# Nanobody design against ribosomal protein bS16

The target was small ribosomal subunit protein bS16 from Bacteria candidate phyla.

Target sequence: MVRIRLQRIGRKNSPSYRIVVMPQQKKRDGKFLEKLGNYDPTRKVYSLDKERYDYWISTGAQPSERVEKLASGQAQGYTLQDNI

Starting nanobody: QVQLQESGGGLVQAGGSLRLSCAASEHLDDNYIMGWFRQAPGKEREFVAAISLSGGRTYYADSVKGRFTISRDNAKRTQYLQMSSLKPEDTAVYYCAAIRRGYSSGSGDYYQYWGQGTQVTVSS

Co-folded model of the target and the binder:
């Protein structure tokens, strides 16, 4: 089983994240199977490849709570942008 | 609660075809994804195919692309898995499953509803 989660890529005072698909048995190398988008909580914007997200969901991948809220449009105050 | 019932499993020779059906106990709205999974003895359950009800978009595991087709009859609350060019390695218990998008809490399997399974055996 795989998960869809946020992977931090920003600096300590400027957090930025990738939205990634990761295997459930991933050791500690941090590698992901596929990048689905980006998430910027400071600017309250995100990008998401909805087609690939829906594919992984259809396979039974388990999204984190934040990712699911972003994908469903339930993250209040956040704007979908393709270029981030 | 949604209840799912599979049917159509059986014994078939390699190269043959079989159609599985999955009936839902109630109408499923466009926010649902319906899927098929399979589990062979000694193996983990694996994804086979899925259909999103909001537009009929279909998804397939690489191992079945070109051989299996998932479809839905909107009038009958039923989805189908048409299996063609069957191989002995397709032998498994096939499970129908469904999930309404937006309801995962991050605990357990994302698919919420499961059928009891139907056996498909492909002999050489």
């Amino acid at each position: 089983m795989v998960r869809i989660r946020l992977q931090r890529i920003g600096r300590k005072n400027s957090p930025s994240y990738r939205i990634v698909v990761m295997p459930q048995q991933k050791k500690r190398d941090g590698k992901f199977l596929e990048k689905l988008g980006n998430y910027d909580p400071t600017r309250k914007v995100y990008s998401l490849d909805k087609e690939r997200y829906d594919y992984w969901i259809s396979t039974g991948a388990q999204p984190s709570e934040r990712v699911e809220k972003l994908a469903s449009g339930q993250a209040q105050g956040y704007t979908l942008q393709d270029n981030i | 609660q949604v209840q799912l019932q599979e049917s159509g499993g059986g014994l078939v020779q390699a190269g043959g075809s079989l159609r599985l059906s999955c009936a839902a106990s109630e109408h499923l709205d466009d926010n649902y994804i319906m899927g098929w999974f399979r589990q062979a003895p000694g193996k983990e359950r694996e994804f086979v195919a899925a259909i999103s009800l909001s537009g009929g978009r279909t998804y397939y595991a690489d191992s079945v692309k070109g051989r299996f087709t998932i479809s839905r009859d909107n009038a009958k609350r039923t989805q189908y898995l048409q299996m063609s060019s069957l191989k002995p390695e397709d032998t498994a218990v096939y499970y129908c499953a469904a999930i309404r998008r937006g309801y995962s809490s991050g605990s357990g399997d994302y698919y919420q509803y499961w059928g009891q399974g139907t056996q498909v055996t492909v002999s050489s």

All structures and changes in binding described here were computed, not measured.

## The CDRs and target E51, S58 and Q62

The first mutant carried G106A in the binder's CDR3 (numbering is sequential along each chain). Next to its parent, the starting design, it was predicted to bind worse. G106 had only grazed Q62 in a target loop, and with alanine there the binder could not be placed reliably. So light a contact explained little, though the backbone may have needed glycine's flexibility.

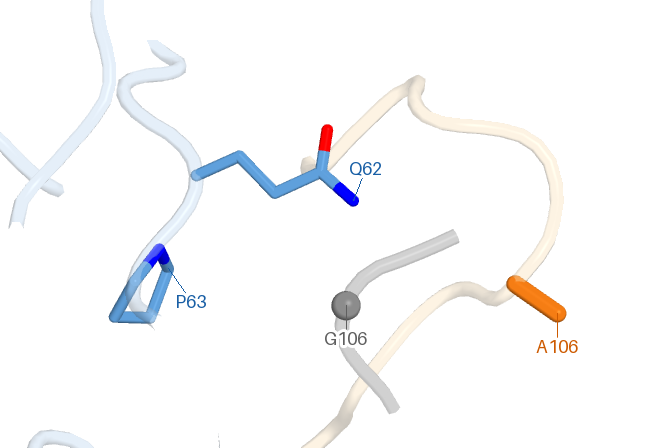
G106A laid onto the parent's pose near target Q62 and P63, with the old side chain in gray, the new one in orange and target residues in blue. Dashes in these pictures mark polar contacts in a single prediction; some don't hold up in repeat predictions, and the text doesn't count them.

With the CDR2 swap R57Y, modelled binding moved downward. Binder R57 had rested against target E51 and formed a salt bridge with it, whereas the mutant had no dependable pose. The swap both removed a charge and added a rigid ring, so the cost may have come from accommodating tyrosine and need not have reflected the lost bridge.

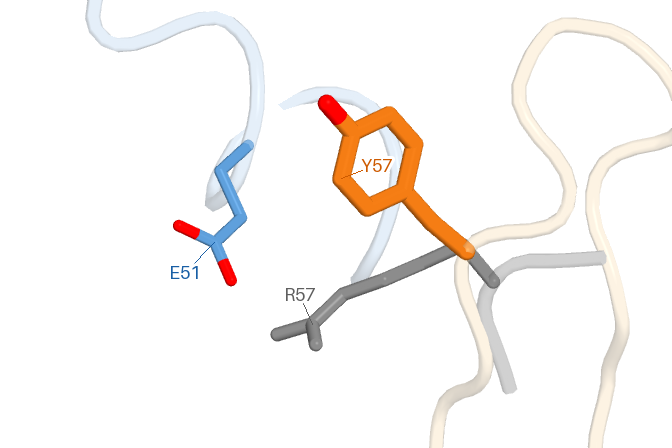
R57Y beside target E51.

Pairing I33Y in CDR1 with Y111G in CDR3 greatly weakened predicted affinity. Both original residues had leaned on target S58, and Y111 had also hydrogen-bonded to its backbone and covered target G60. No convincing complex emerged for the mutant. Crowding at binder position 33 and a cavity at 111 were both plausible, but the pair did not separate them.

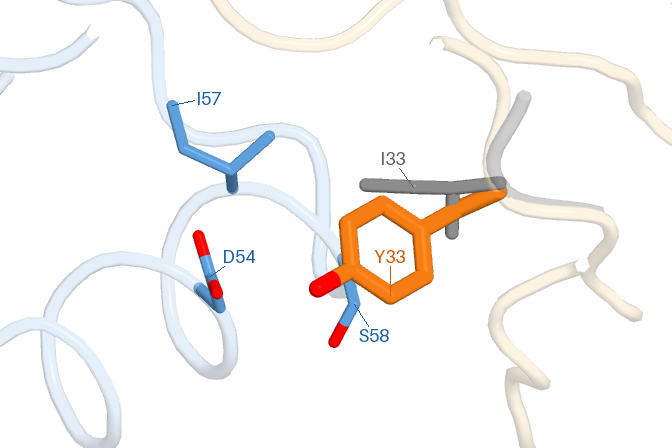
I33Y laid onto the parent's pose, with target D54, I57 and S58.

## The middle of CDR3 and neighboring CDR2

The CDR3 mutant Y103L was predicted to bind better than the parent. The tyrosine had only brushed target E68, and leucine made no lasting contact at all. A backbone hydrogen bond between binder G108 and target Q62 also disappeared, so the contacts did not account for the gain. Y103L became the parent.

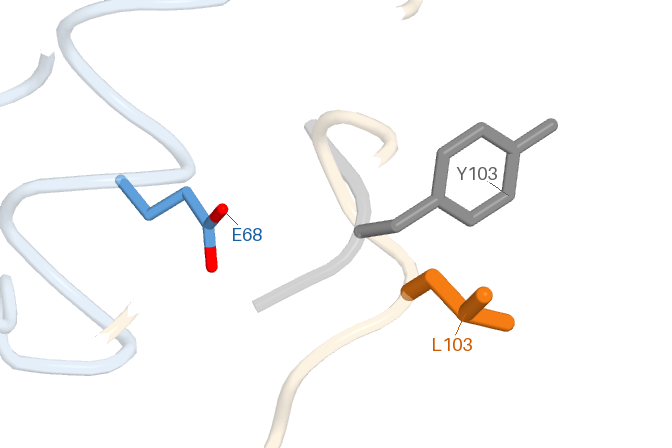
Y103L beside target E68.

After G108S, computed binding fell far below that of the new parent. Binder G108 had lightly touched target M1 and Q62, and the serine mutant found no clear binding position. Even a small side chain takes up room and restricts the backbone, which this stretch of CDR3 may not have tolerated as it then sat.

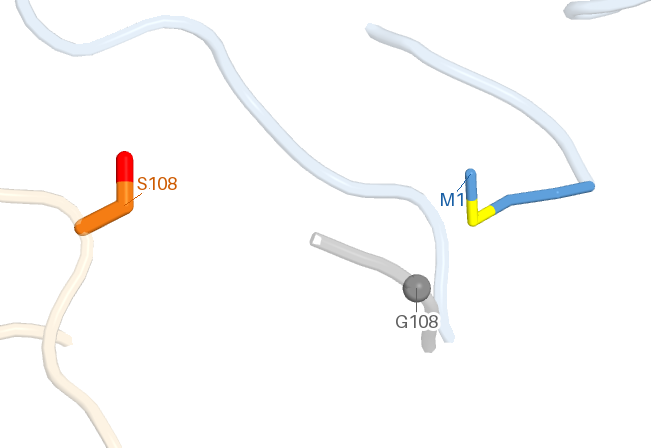
G108S laid onto the parent's pose near target M1.

The double CDR2 swap A50S and R57V sharply reduced expected affinity. In the parent, A50 had just reached target S58 and R57 had held its salt bridge to target E51. The mutant could not be placed with confidence. A new hydroxyl at position 50 or a branched, nonpolar side chain at 57 could have been responsible, as could both together.

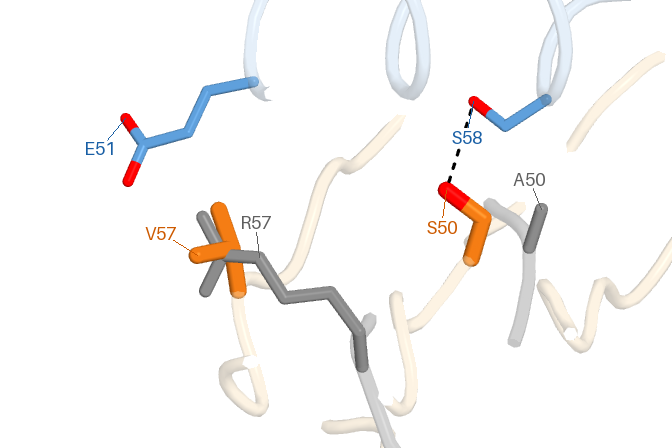
A50S and R57V with target E51 and S58.

Compared with the parent, the CDR3 mutant S104A bound worse in the prediction. Serine had skimmed target Q62 and E68, while alanine kept only the faint contact with E68. Elsewhere, binder I33 lost its packing against target S58, suggesting that removing a peripheral hydroxyl could affect the fit of another loop.

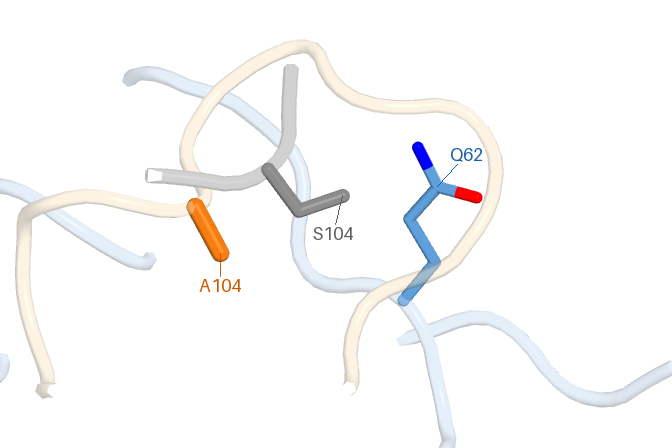
S104A beside target Q62.

Modelled binding dropped steeply with G108R. The glycine's glancing contacts with target M1 and Q62 gave way to a complex with no well-defined arrangement. Serine and arginine differ widely in size and charge, so their shared result suggested that this parent's loop conformation had little room for a side chain there.

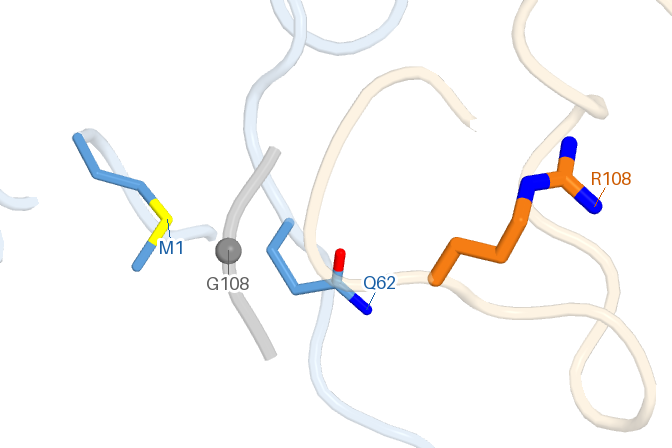
G108R laid onto the parent's pose, with target M1 and Q62.

## Binder position 57 and target E51

The swap R57G left predicted affinity about as it was. Arginine's salt bridge to target E51 vanished, and glycine made no consistent contact in its place. The bridge therefore seemed to contribute little overall, as often happens when water competes for a pair of surface charges. The parent kept R57.

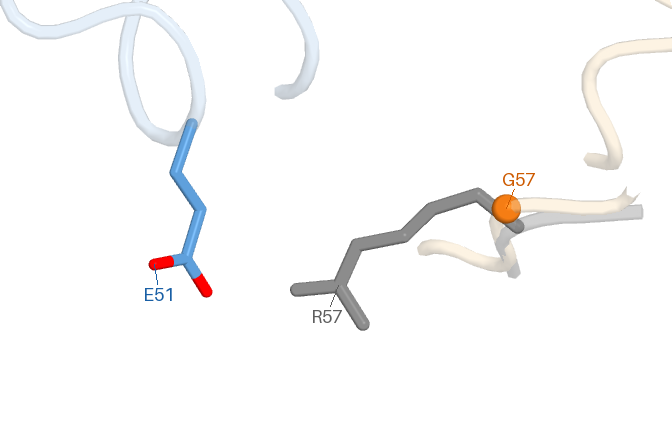
R57G beside target E51.

The R57E mutant was expected to bind less well than the parent. It too lost the salt bridge and made no persistent contact with the target. Since glycine had been tolerated, the likelier cost was the negative charge introduced near target E51. A position could apparently give up its contact cheaply and still be sensitive to what replaced it.

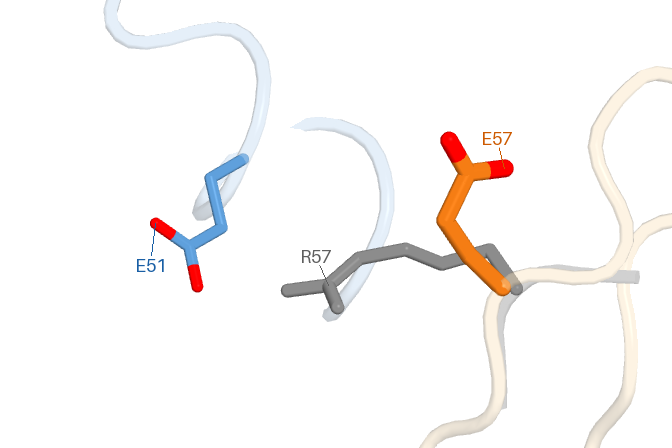
R57E beside target E51.

## The target's surface from Y53 to E68

With G106T and D109Y together in CDR3, computed binding moved far downward. In this parent, G106 had made a backbone hydrogen bond to target Q62, and D109 had grazed target M1 and Q62. The mutant yielded no trustworthy pose. Losing glycine 106 again may have constrained the loop, but the bulky tyrosine at 109 could equally have contributed.

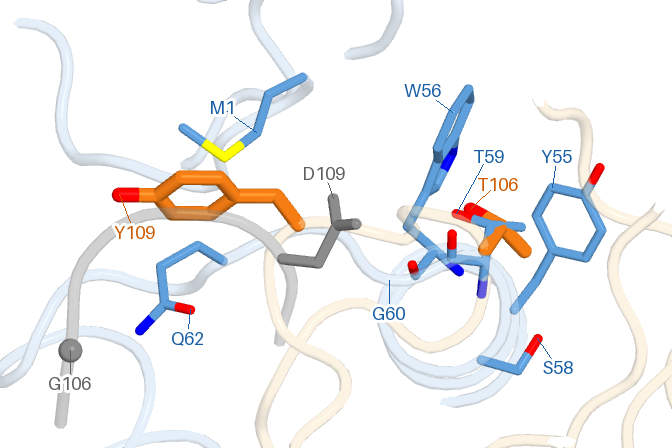
G106T and D109Y laid onto the parent's pose, with target residues including M1, W56, G60 and Q62.

The CDR3 swap G102R improved predicted affinity. Glycine had been in marginal contact with target E68, and arginine found no steady partner, but the binder shifted on the target. Binder R101 gained a salt bridge to target D54, while also approaching the like-charged target K50, and binder D109 gained a hydrogen bond to target Y53. In exchange, binder Y59 came off target D54, and binder Y110 came off target I57 and G60. The benefit thus appeared to come indirectly, through the new pose. G102R joined Y103L in the parent.

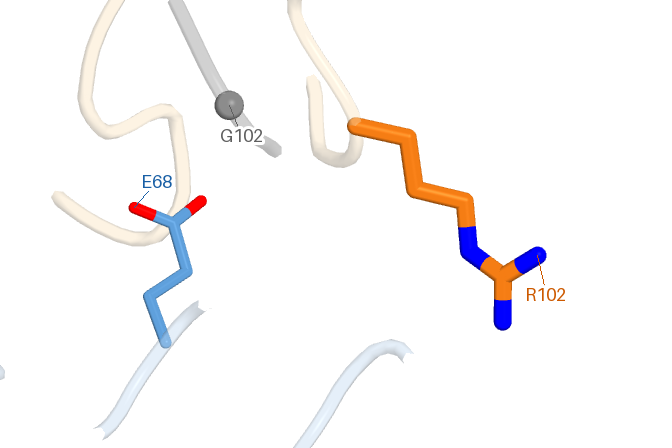
G102R beside target E68.

Next to this parent, the Y110F mutant was predicted to bind far worse. Binder Y110 had only just met target Q62, and phenylalanine actually packed against it more fully, so the contacts did not explain the loss. The missing hydroxyl may have mattered to the shape or solvation of CDR3.

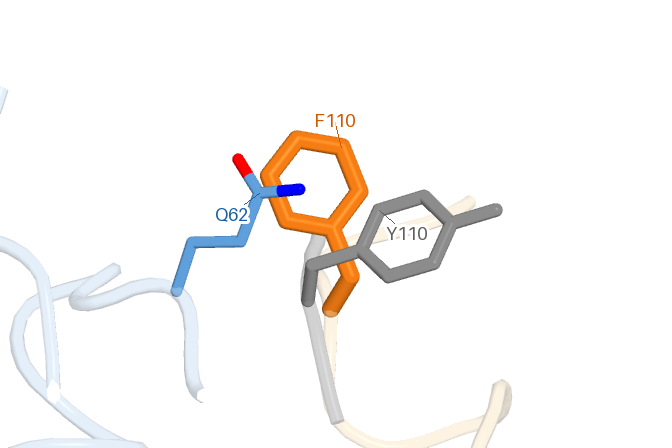
Y110F beside target Q62.

Modelled binding declined sharply after the paired swaps D109L and Y111F. Binder D109 had hydrogen-bonded to target Y53 and nestled against target I57, P63 and E68, making a backbone hydrogen bond with E68 despite their like charges. Binder Y111 had hydrogen-bonded to the backbone of target S58 and lain against S58 and G60. The mutant had no reliable pose. Both swaps removed polar groups while roughly preserving size, which pointed to lost hydrogen bonds without showing which mattered more.

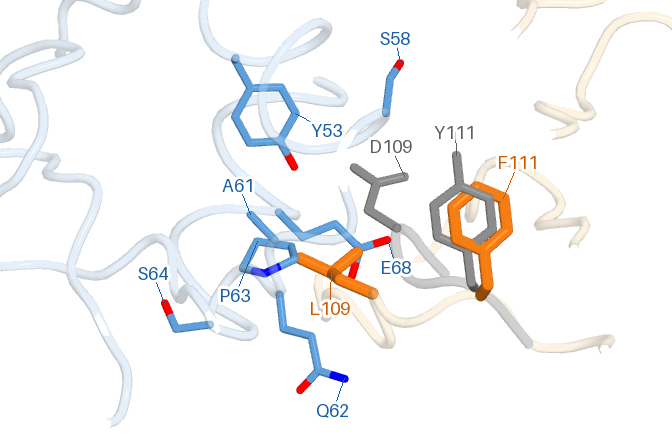
D109L and Y111F laid onto the parent's pose, with target residues including Y53, S58, P63 and E68.

The CDR2 swap Y59D severely weakened expected affinity. The tyrosine had lain against Y55 and S58 on a target helix, and with aspartate the binder's placement became uncertain. A short, charged side chain probably could not replace the ring's broad packing surface, and it may also have been repelled by nearby target D54.

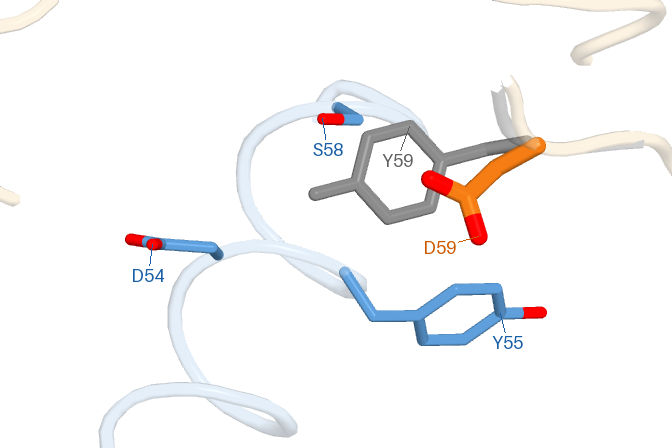
Y59D laid onto the parent's pose, with target D54, Y55 and S58.

## CDR3 and the charged residues of the target helices

The mutant combining L103Q and G108R was computed to bind better than the parent. Where leucine had lacked a stable contact, Q103 made a backbone hydrogen bond to target Q74. G108 had made a backbone hydrogen bond to target E68, whereas R108 formed a salt bridge with it, lay along target E65 and E68, and hydrogen-bonded to the backbone of target P63. Binder R102 also gained salt bridges to both glutamates, and binder D109 lost its close like-charge approach to E68.

Both swaps were carried forward. Matching an acidic patch with arginines was a plausible reason for the gain, though neither swap was tested alone in this parent. G108R had been very costly earlier, so its effect seemed to depend on the shifted pose, the accompanying glutamine, or both.

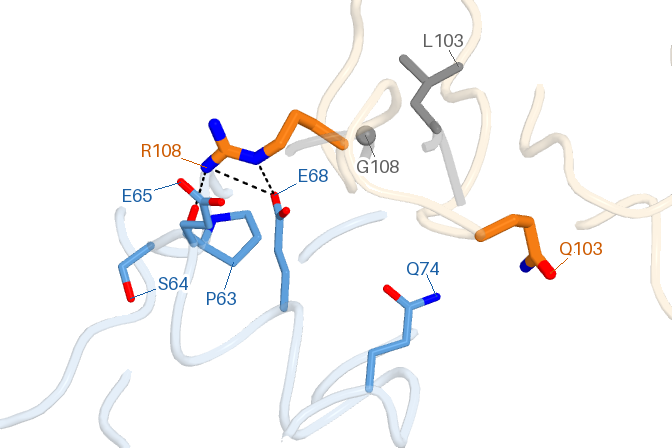
G108R and L103Q with target P63, S64, E65, E68 and Q74.

After D109G, predicted binding sank far below the updated parent's. Aspartate had fitted among target Y53, I57, P63 and E68, with a hydrogen bond to Y53 and a backbone hydrogen bond to E68. Glycine merely skimmed target I57 and the loop from G60 to P63. Binder Y59 regained target D54, but binder I33, F37 and A50 lost their packing on target I57, G60 and S58, respectively. The aspartate appeared to help seat the wider interface.

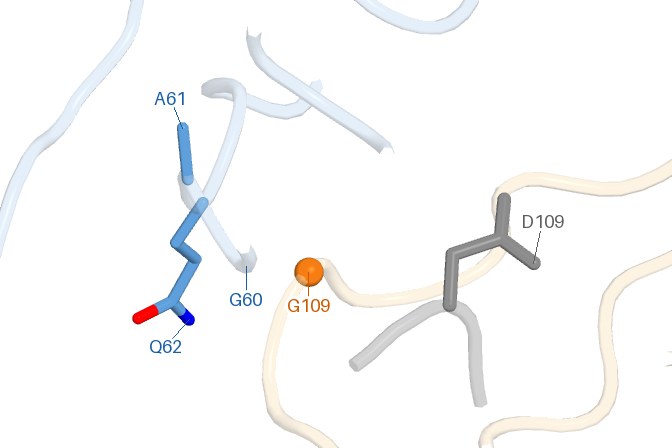
D109G with the parent laid onto the mutant's pose, showing target G60, A61 and Q62.

The swap R102S left modelled affinity essentially unchanged. Arginine had formed salt bridges to target E65 and E68, hydrogen-bonded to target Q74, and pressed against target E68 and the like-charged K69. Serine made only a backbone hydrogen bond to Q74, and binder D109 again came close to the charge of target E68. Repulsion from K69 may have offset the arginine's bridges, or binder R108 may have served the acidic patch well enough. R102 stayed in the parent.

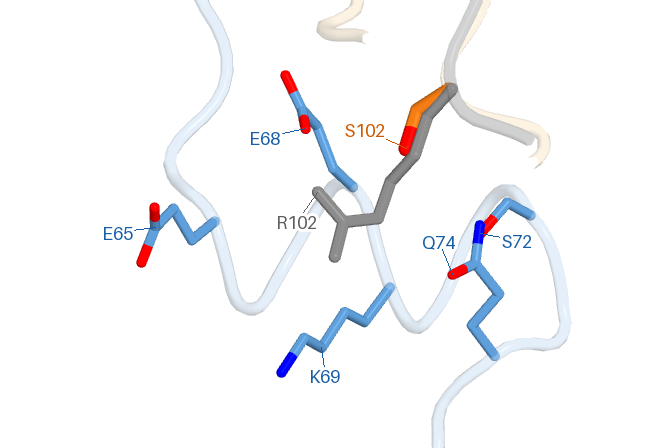
R102S with target E65, E68, K69, S72 and Q74.

Against the parent, the R101Y mutant was predicted to bind much worse. Tyrosine kept arginine's packing on target I57 and avoided its like-charge approach to target K50, but lost the salt bridge to target D54. The pose shifted, bringing binder Y59 onto target D54 and binder Y110 onto target G60, while binder I33, F37 and A50 came off target I57, G60 and S58. This bridge may have helped hold the binder in register, and the swap was not kept.

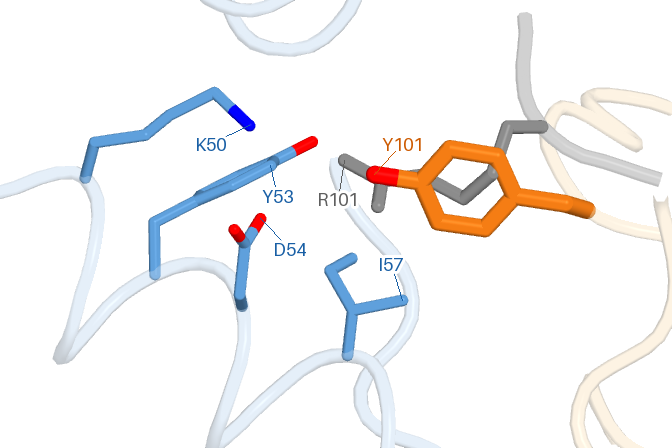
R101Y with target K50, Y53, D54 and I57.

## The whole interface

The best design carried G102R, Y103Q (by way of leucine) and G108R, all in CDR3. It was predicted to bind far better than the starting nanobody, and its interface was modelled with confidence.

Best design: QVQLQESGGGLVQAGGSLRLSCAASEHLDDNYIMGWFRQAPGKEREFVAAISLSGGRTYYADSVKGRFTISRDNAKRTQYLQMSSLKPEDTAVYYCAAIRRRQSSGSRDYYQYWGQGTQVTVSS

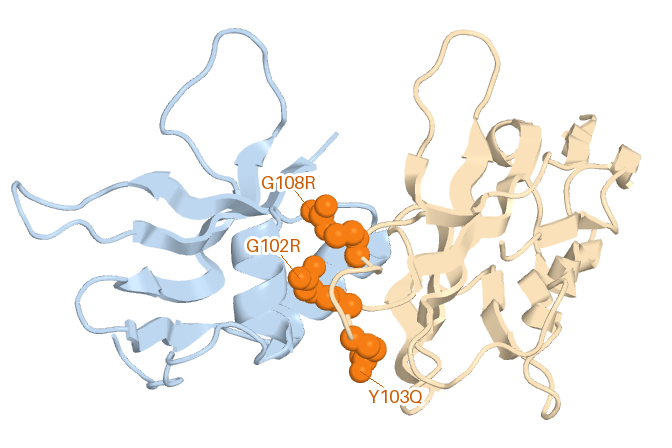
The final complex, with the target in pale blue, the binder in pale orange and the side chains that differ from the start as orange spheres.

The predictions favored a binder that covered target Y55 and I57 through G60 with nonpolar and aromatic side chains. Binder I33, F37, F47, A50, Y59, I99 and Y111 supplied that surface, with Y111 adding a hydrogen bond to the target backbone. The case for a ring was clearest at position 59. Positions 33, 50 and 111 were changed only in pairs, and 37, 47 and 99 were never varied.

In CDR3, the predictions favored arginine at 101 facing target D54, aspartate at 109 bonded to target Y53, and tyrosine over phenylalanine at 110. In the shifted pose, they also favored arginine at 108 against target E65 and E68, together with glutamine at 103 near target Q74. Some salt bridges appeared dispensable, since glycine could stand in for binder R57, and serine for R102 once R108 and Q103 were present.

The swaps to avoid, by these predictions, were acids at binder positions 57 and 59, tyrosine at 57 or 101, alanine at 104, and anything that removed G106 or D109. They also disfavored replacing G108 in the earlier pose, so a side chain there was best judged together with the rest of CDR3 and the way it sat on the target.